Researcher: How does a nanobody grip a surface where acidic side chains lie among exposed aromatic rings and open stretches of loop backbone? That is the problem posed by this HTH iclR-type domain-containing protein from Streptosporangiaceae.

The target sequence is: MAMSEERSPDVQALSDADTRVYEAVAGLAVDGRTATVEEVVQATALPEDAVRRSVATLAEAGWLEEDGGAYALGPHDWGVDR

The starting nanobody is: QVQLQESGGGLVQPGGSLRLSCAASGFTFSYYEMNWVRQAPEKGLEWVSAIFASSGIPYYKDSVKGRFTVSRDNAKNTLYLQMNSLKPEDAAQYYCAKLDLFYSEPKYYRGQGTQVTVSS

Modeller: All structures and binding effects here are computed, and none has been checked by experiment. Numbering runs sequentially along each chain, with no antibody scheme. Each candidate is compared with the baseline, the best design so far.

Researcher: The binder's framework residue A97 has no steady target contact. Is A97I worth synthesizing for tighter binding?

Modeller: No, it is predicted to bind worse. No reliable pose emerges, so I can only suggest that isoleucine is too bulky there.

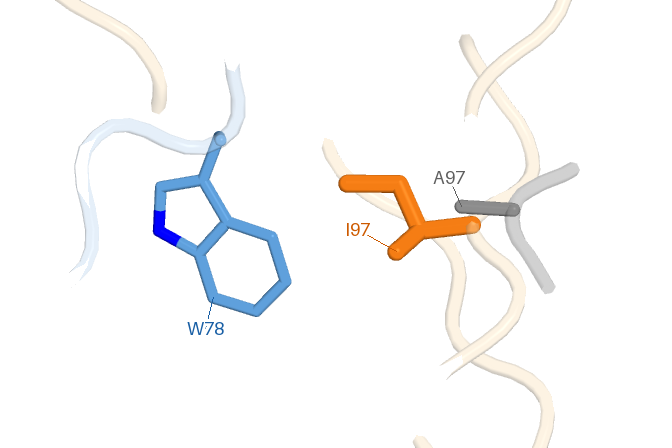
A97I near target W78, with the old side chain gray, the new one orange and target residues blue. Here and below, any dashes link polar atoms that lie close in one sampled model; the description keeps to bonds found in a majority of the models.

Researcher: In CDR3, D100 grazes target W63, while F102 lies against target V11, Q12 and A13 and makes a backbone hydrogen bond to W63. Should D100S+F102W bind worse than the baseline?

Modeller: Yes, weaker binding is expected, and the pose is uncertain. The larger ring may fit poorly, but either substitution could be responsible.

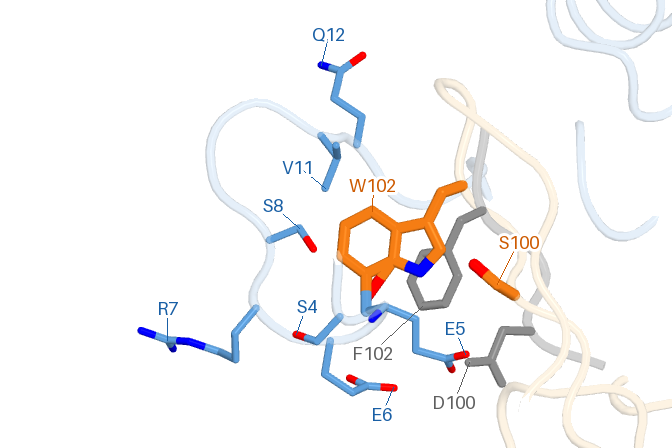
D100S+F102W, with target residues including R7, S8, V11 and Q12.

Researcher: Y31 in CDR1 has no steady contact, and S54 in CDR2 only brushes target T19 and E23. How does Y31D+S54L affect recognition?

Modeller: Predicted recognition improves, making this the baseline. L54 forms a backbone hydrogen bond to target E23, while binder D31 stays out of steady contact. Framework L45 trades packing on target W78 for a backbone bond with target D81. The contacts point toward position 54, though the substitutions are not separated.

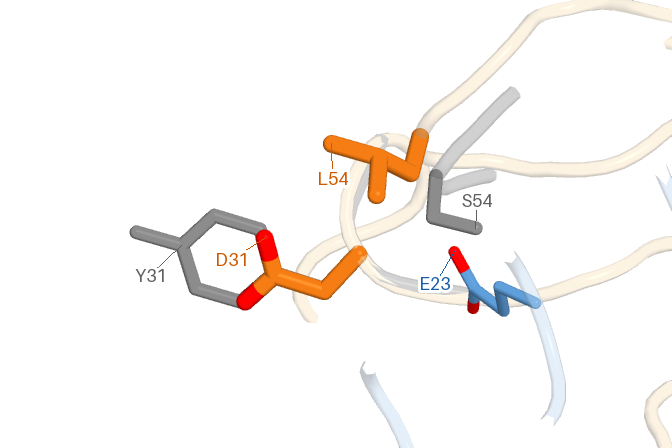
Y31D+S54L with target E23, the old binder laid onto the new pose.

Researcher: CDR3's Y103 hydrogen-bonds to target Q12, S15 and D18 and nestles against Q12, A13, L14, D18 and T57. Binder P106 rests on target W63. Is Y103V+P106Y worth making?

Modeller: No, it is predicted to bind far worse, with no dependable pose. Valine lacks tyrosine's reach and hydroxyl, and losing proline may loosen the loop. Either could matter.

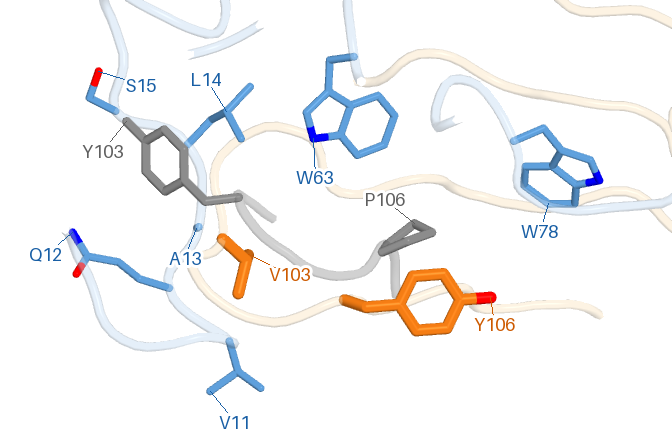
Y103V+P106Y laid onto the earlier pose, with target V11 through S15, W63 and W78.

Researcher: Also in CDR3, S104 skims target V11 and H76, and E105 has no steady partner in this baseline. Should S104R+E105Y weaken binding?

Modeller: Yes, that is the prediction. The complex cannot be placed confidently, and those sparse original contacts do not explain the loss.

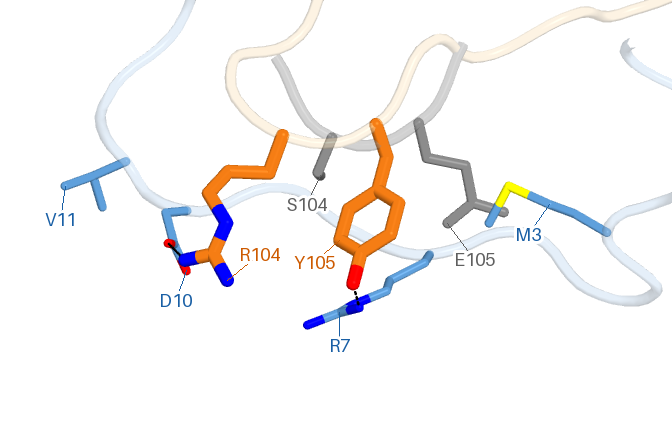
S104R+E105Y with target M3, R7, D10 and V11.

Researcher: F52 in CDR2 sits against target A26, and binder P106 against target W63. What does F52W+P106Y do to recognition?

Modeller: Modelled recognition suffers badly, and no pose is convincing. Both candidates containing P106Y fare very poorly, which casts suspicion on it, although tryptophan could also crowd the target helix.

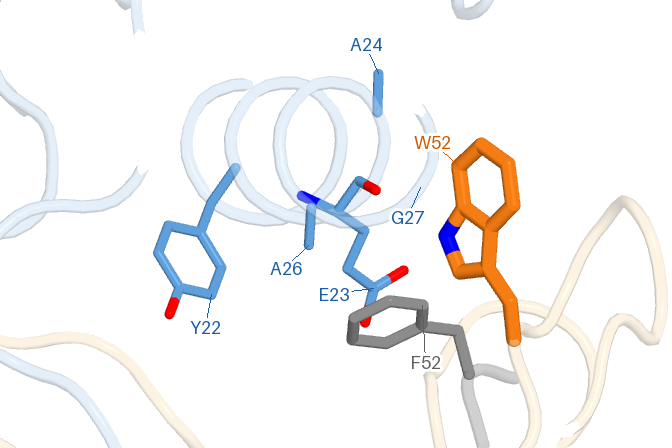
F52W beside target Y22, E23, A26 and G27.

Researcher: Binder L54 has its backbone bond to target E23, and A97 now touches target W78. Does L54Y+A97V merit synthesis?

Modeller: Likely yes: predicted binding improves, and it becomes the baseline. Y54 leans on target R20 instead of bonding to E23, while V97 keeps the W78 contact. Valine might fill space that isoleucine overfills, but this pair alone cannot assign the credit.

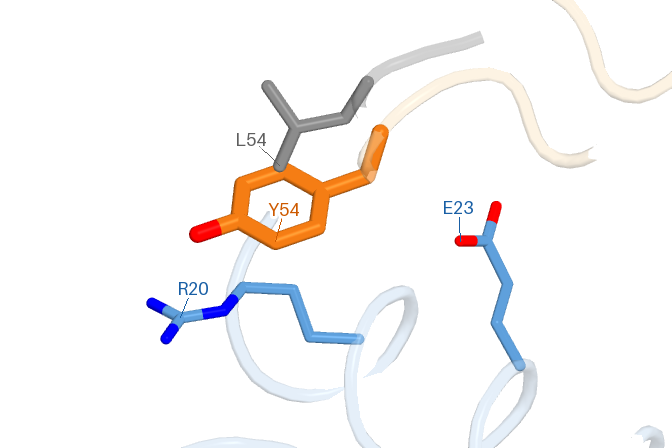
L54Y with target R20 and E23, the old binder laid onto the new pose.

Researcher: Binder E105 now lightly contacts target W63 and H76. Should E105G bind worse?

Modeller: No, it is expected to bind better, and it is carried forward. G105 just grazes W63, while framework contacts with target V80 and D81 disappear, so contacts do not explain the gain. Removing a negative charge near an acidic target may help, as may glycine's backbone freedom.

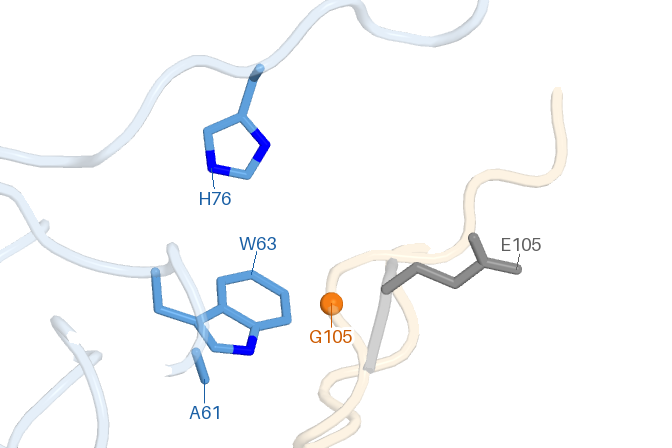
E105G near target A61, W63 and H76.

Researcher: Binder Y103 still engages target Q12 through S15, D18 and T57. How does Y103K change recognition?

Modeller: Computed recognition drops sharply, leaving no trustworthy pose. Lysine could in principle pair with D18, but charge apparently cannot replace a ring that packs broadly and positions a hydrogen-bonding hydroxyl.

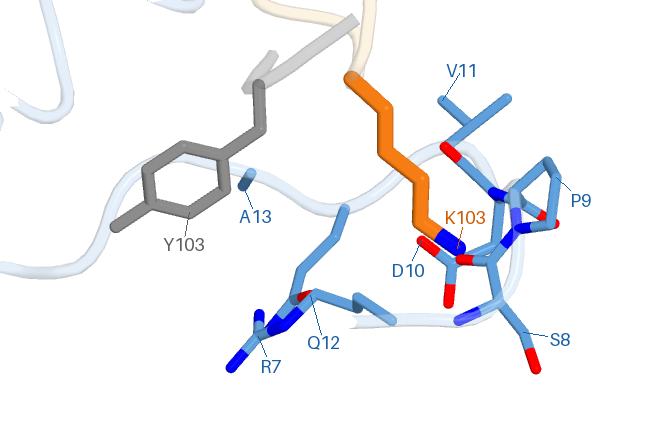
Y103K laid onto the earlier pose, with target R7 through A13.

Researcher: Binder S104 now barely reaches target D10. Is S104E worth synthesizing?

Modeller: No, predicted binding is weaker. E104 gains packing against target V11 and a hydrogen bond to the Q12 backbone, but binder V97 loses target W78. That loss, or placing a carboxylate near D10, may outweigh the added contacts.

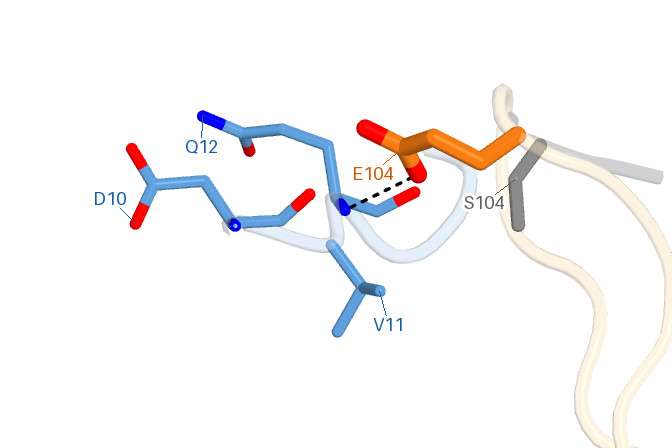
S104E beside target D10, V11 and Q12.

Researcher: S55 in CDR2 brushes target E23. L101 in CDR3 pairs backbones with target L14 and sits among L14, Y22 and W63. Should S55V+L101F fall below the baseline?

Modeller: Yes, far below in the predictions, with the pose unresolved. That hydrophobic cluster may accommodate leucine better than a rigid ring, though losing the serine hydroxyl could contribute.

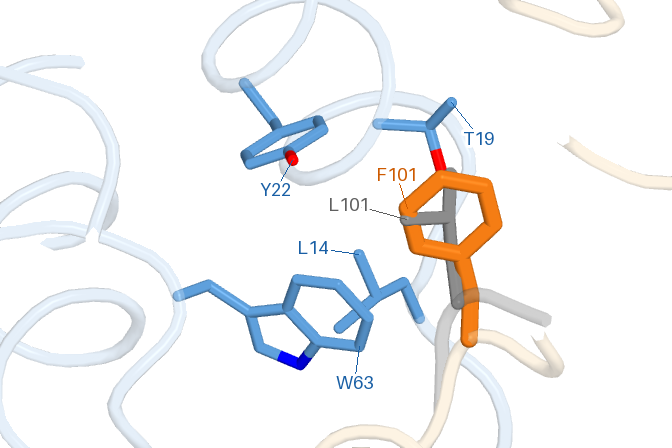
L101F among target L14, T19, Y22 and W63.

Researcher: Binder G105 has only glancing contact with target W63. What is the effect of G105A on recognition?

Modeller: It is predicted to suffer. Alanine merely skims target W63 and H76. Since glycine outperforms both glutamate and neutral alanine, its small size or flexibility probably matters beyond charge removal.

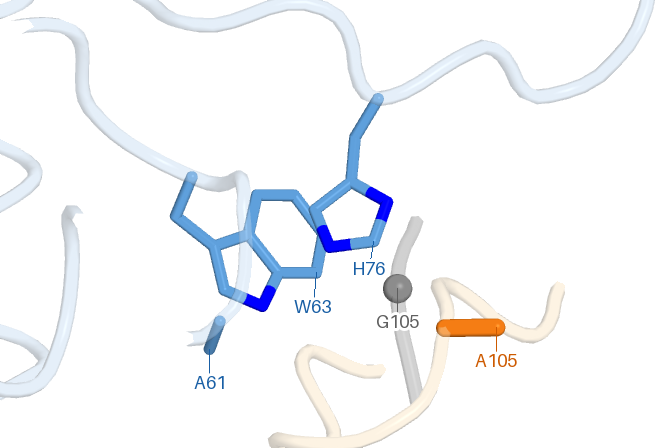
G105A near target A61, W63 and H76.

Researcher: Binder S104 grazes target D10, and P106 lies against target W63. Would S104R+P106M be worth making?

Modeller: No, much weaker binding is expected. R104 still only grazes D10, and M106 touches target W63 and W78, but the pose shifts. Every candidate replacing P106 fares very poorly, suggesting that proline's rigidity shapes CDR3, although none changes it alone.

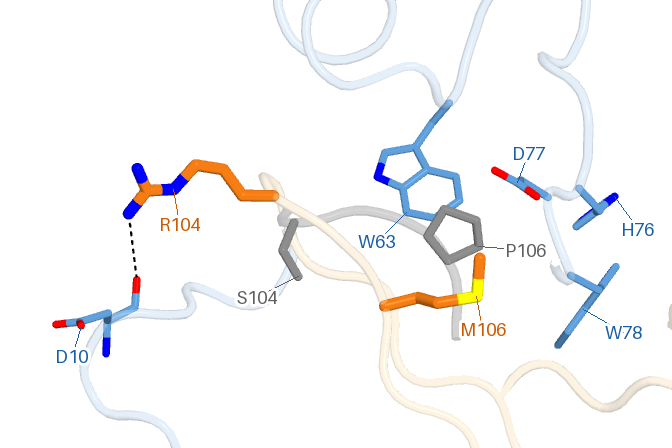
S104R+P106M with target D10, W63, H76, D77 and W78.

Researcher: Binder Y54 currently hydrogen-bonds to target D16 and rests on T19. Should returning to leucine with Y54L bind worse?

Modeller: No, predicted binding is better, and this becomes the baseline. L54 contacts target T19 and R20 and restores the backbone bond to E23. Binder S55 also bonds to E23, and binder E33 gains packing and a hydrogen bond with target Y22. Leucine seems to seat the binder better along this helix, which also suggests that A97V drove the earlier paired gain.

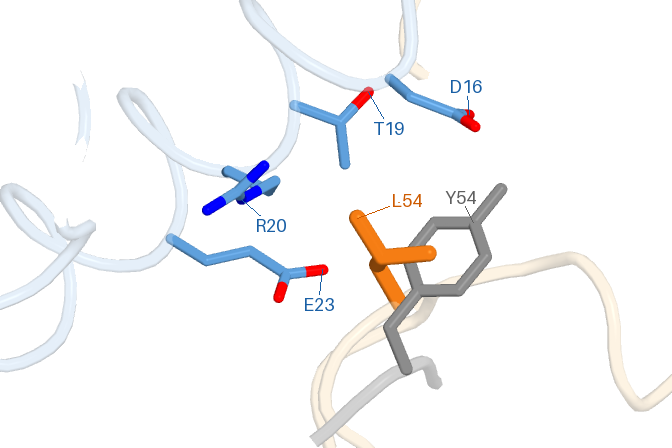
Y54L with target D16, T19, R20 and E23.

Researcher: Given that E33 in CDR1 now engages target Y22, how does E33R affect recognition?

Modeller: Modelled recognition suffers greatly, and no reliable pose remains. Glutamate can accept a hydrogen bond from the tyrosine hydroxyl, and the longer, positive arginine probably cannot reproduce that arrangement.

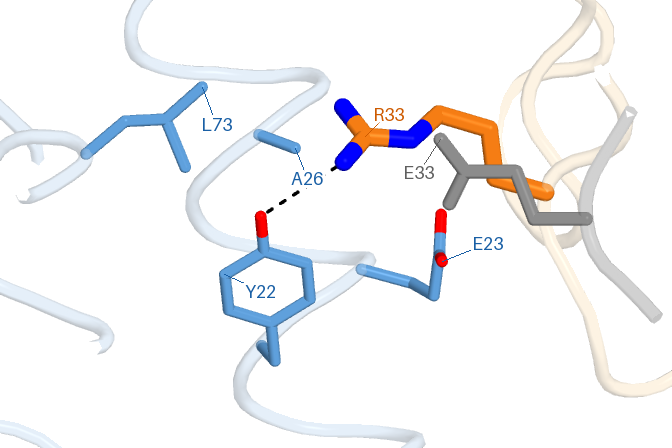
E33R near target Y22, E23, A26 and L73.

Researcher: Binder F102 still covers target V11, Q12 and A13, with a backbone bond to W63. Is F102M worth synthesizing?

Modeller: No, it is predicted to bind far worse. Methionine keeps that bond and the V11 and A13 contacts but loses Q12. Binder E33 also loses target Y22, and binder F52 loses target G27. A flat ring may brace the wider interface better than a flexible chain.

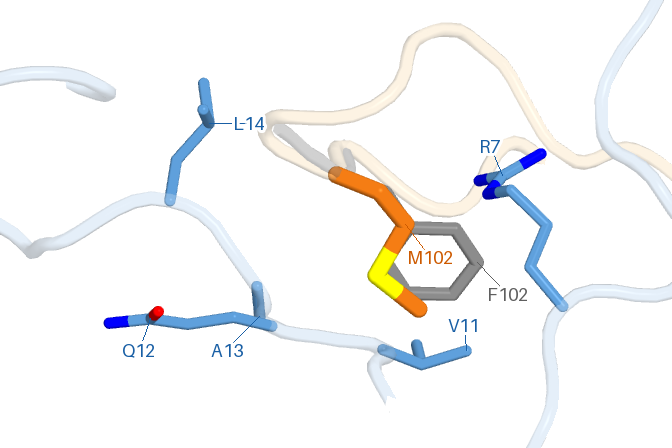
F102M with target R7 and V11 through L14.

Researcher: Y59 in CDR2 rests on target A26 and V30. Should Y59F bind worse than the baseline?

Modeller: Yes, by prediction. F59 contacts target A26 and G27, leaving V30, and binder E33 loses its packing on target Y22. The hydroxyl may help orient the ring, although it shows no hydrogen bond to the target.

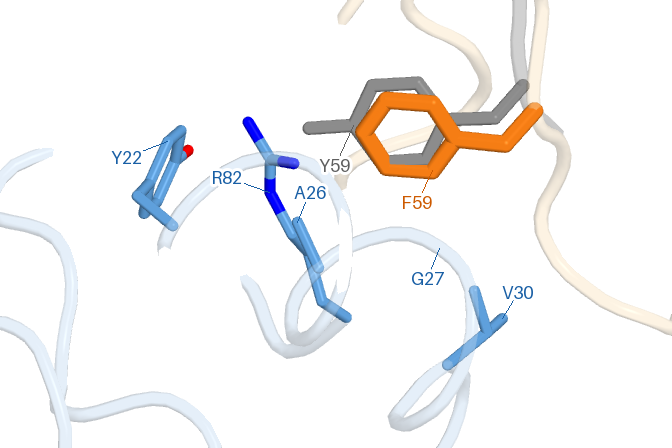
Y59F near target Y22, A26, G27 and V30.

Researcher: Which design comes out best overall?

Modeller: The one carrying Y31D+S54L+A97V+E105G. It is predicted to bind far better than the start, with a confidently modelled interface.

Its sequence is: QVQLQESGGGLVQPGGSLRLSCAASGFTFSDYEMNWVRQAPEKGLEWVSAIFALSGIPYYKDSVKGRFTVSRDNAKNTLYLQMNSLKPEDAAQYYCVKLDLFYSGPKYYRGQGTQVTVSS

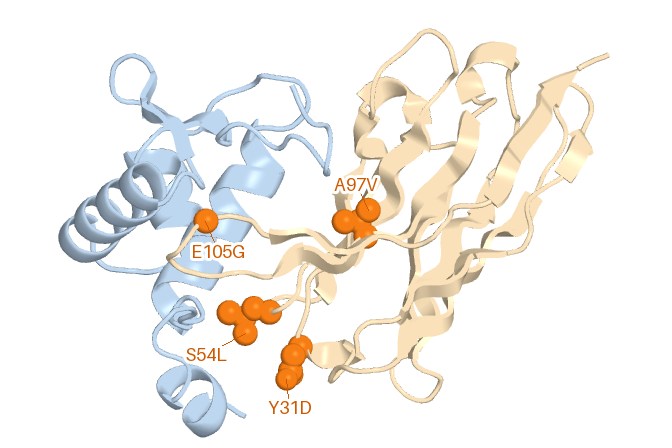
The final complex, with the target pale blue, the binder pale orange and side chains that differ from the start as orange spheres.

Researcher: So what does this target want from a binder?

Modeller: The predictions favor a CDR3 that pairs with the target's backbone at Q12 and L14. It uses leucine at 101 for the hydrophobic cluster, phenylalanine at 102 for flat packing, and tyrosine at 103 for both packing and hydrogen bonds. Serine at 104, glycine at 105 and probably proline at 106 suit the rest of the loop.

Along the target helix, they favor binder E33 for hydrogen bonding to Y22, L54 and S55 beside E23, and the rings of F52 and Y59 over A26. Binder N35, V37, L45, W47 and Y108 surround target W78, with valine apparently a suitable size at nearby 97. Binder K61 and D62 form salt bridges with target D31 and R33, though no candidate varies them.

They disfavor positive residues at binder positions 33 and 103, glutamate at 104 or 105, isoleucine at 97, and losing the ring at 102 or the hydroxyl at 59. Larger aromatics at 52, 101 and 102 also look risky, though they appear only in paired substitutions.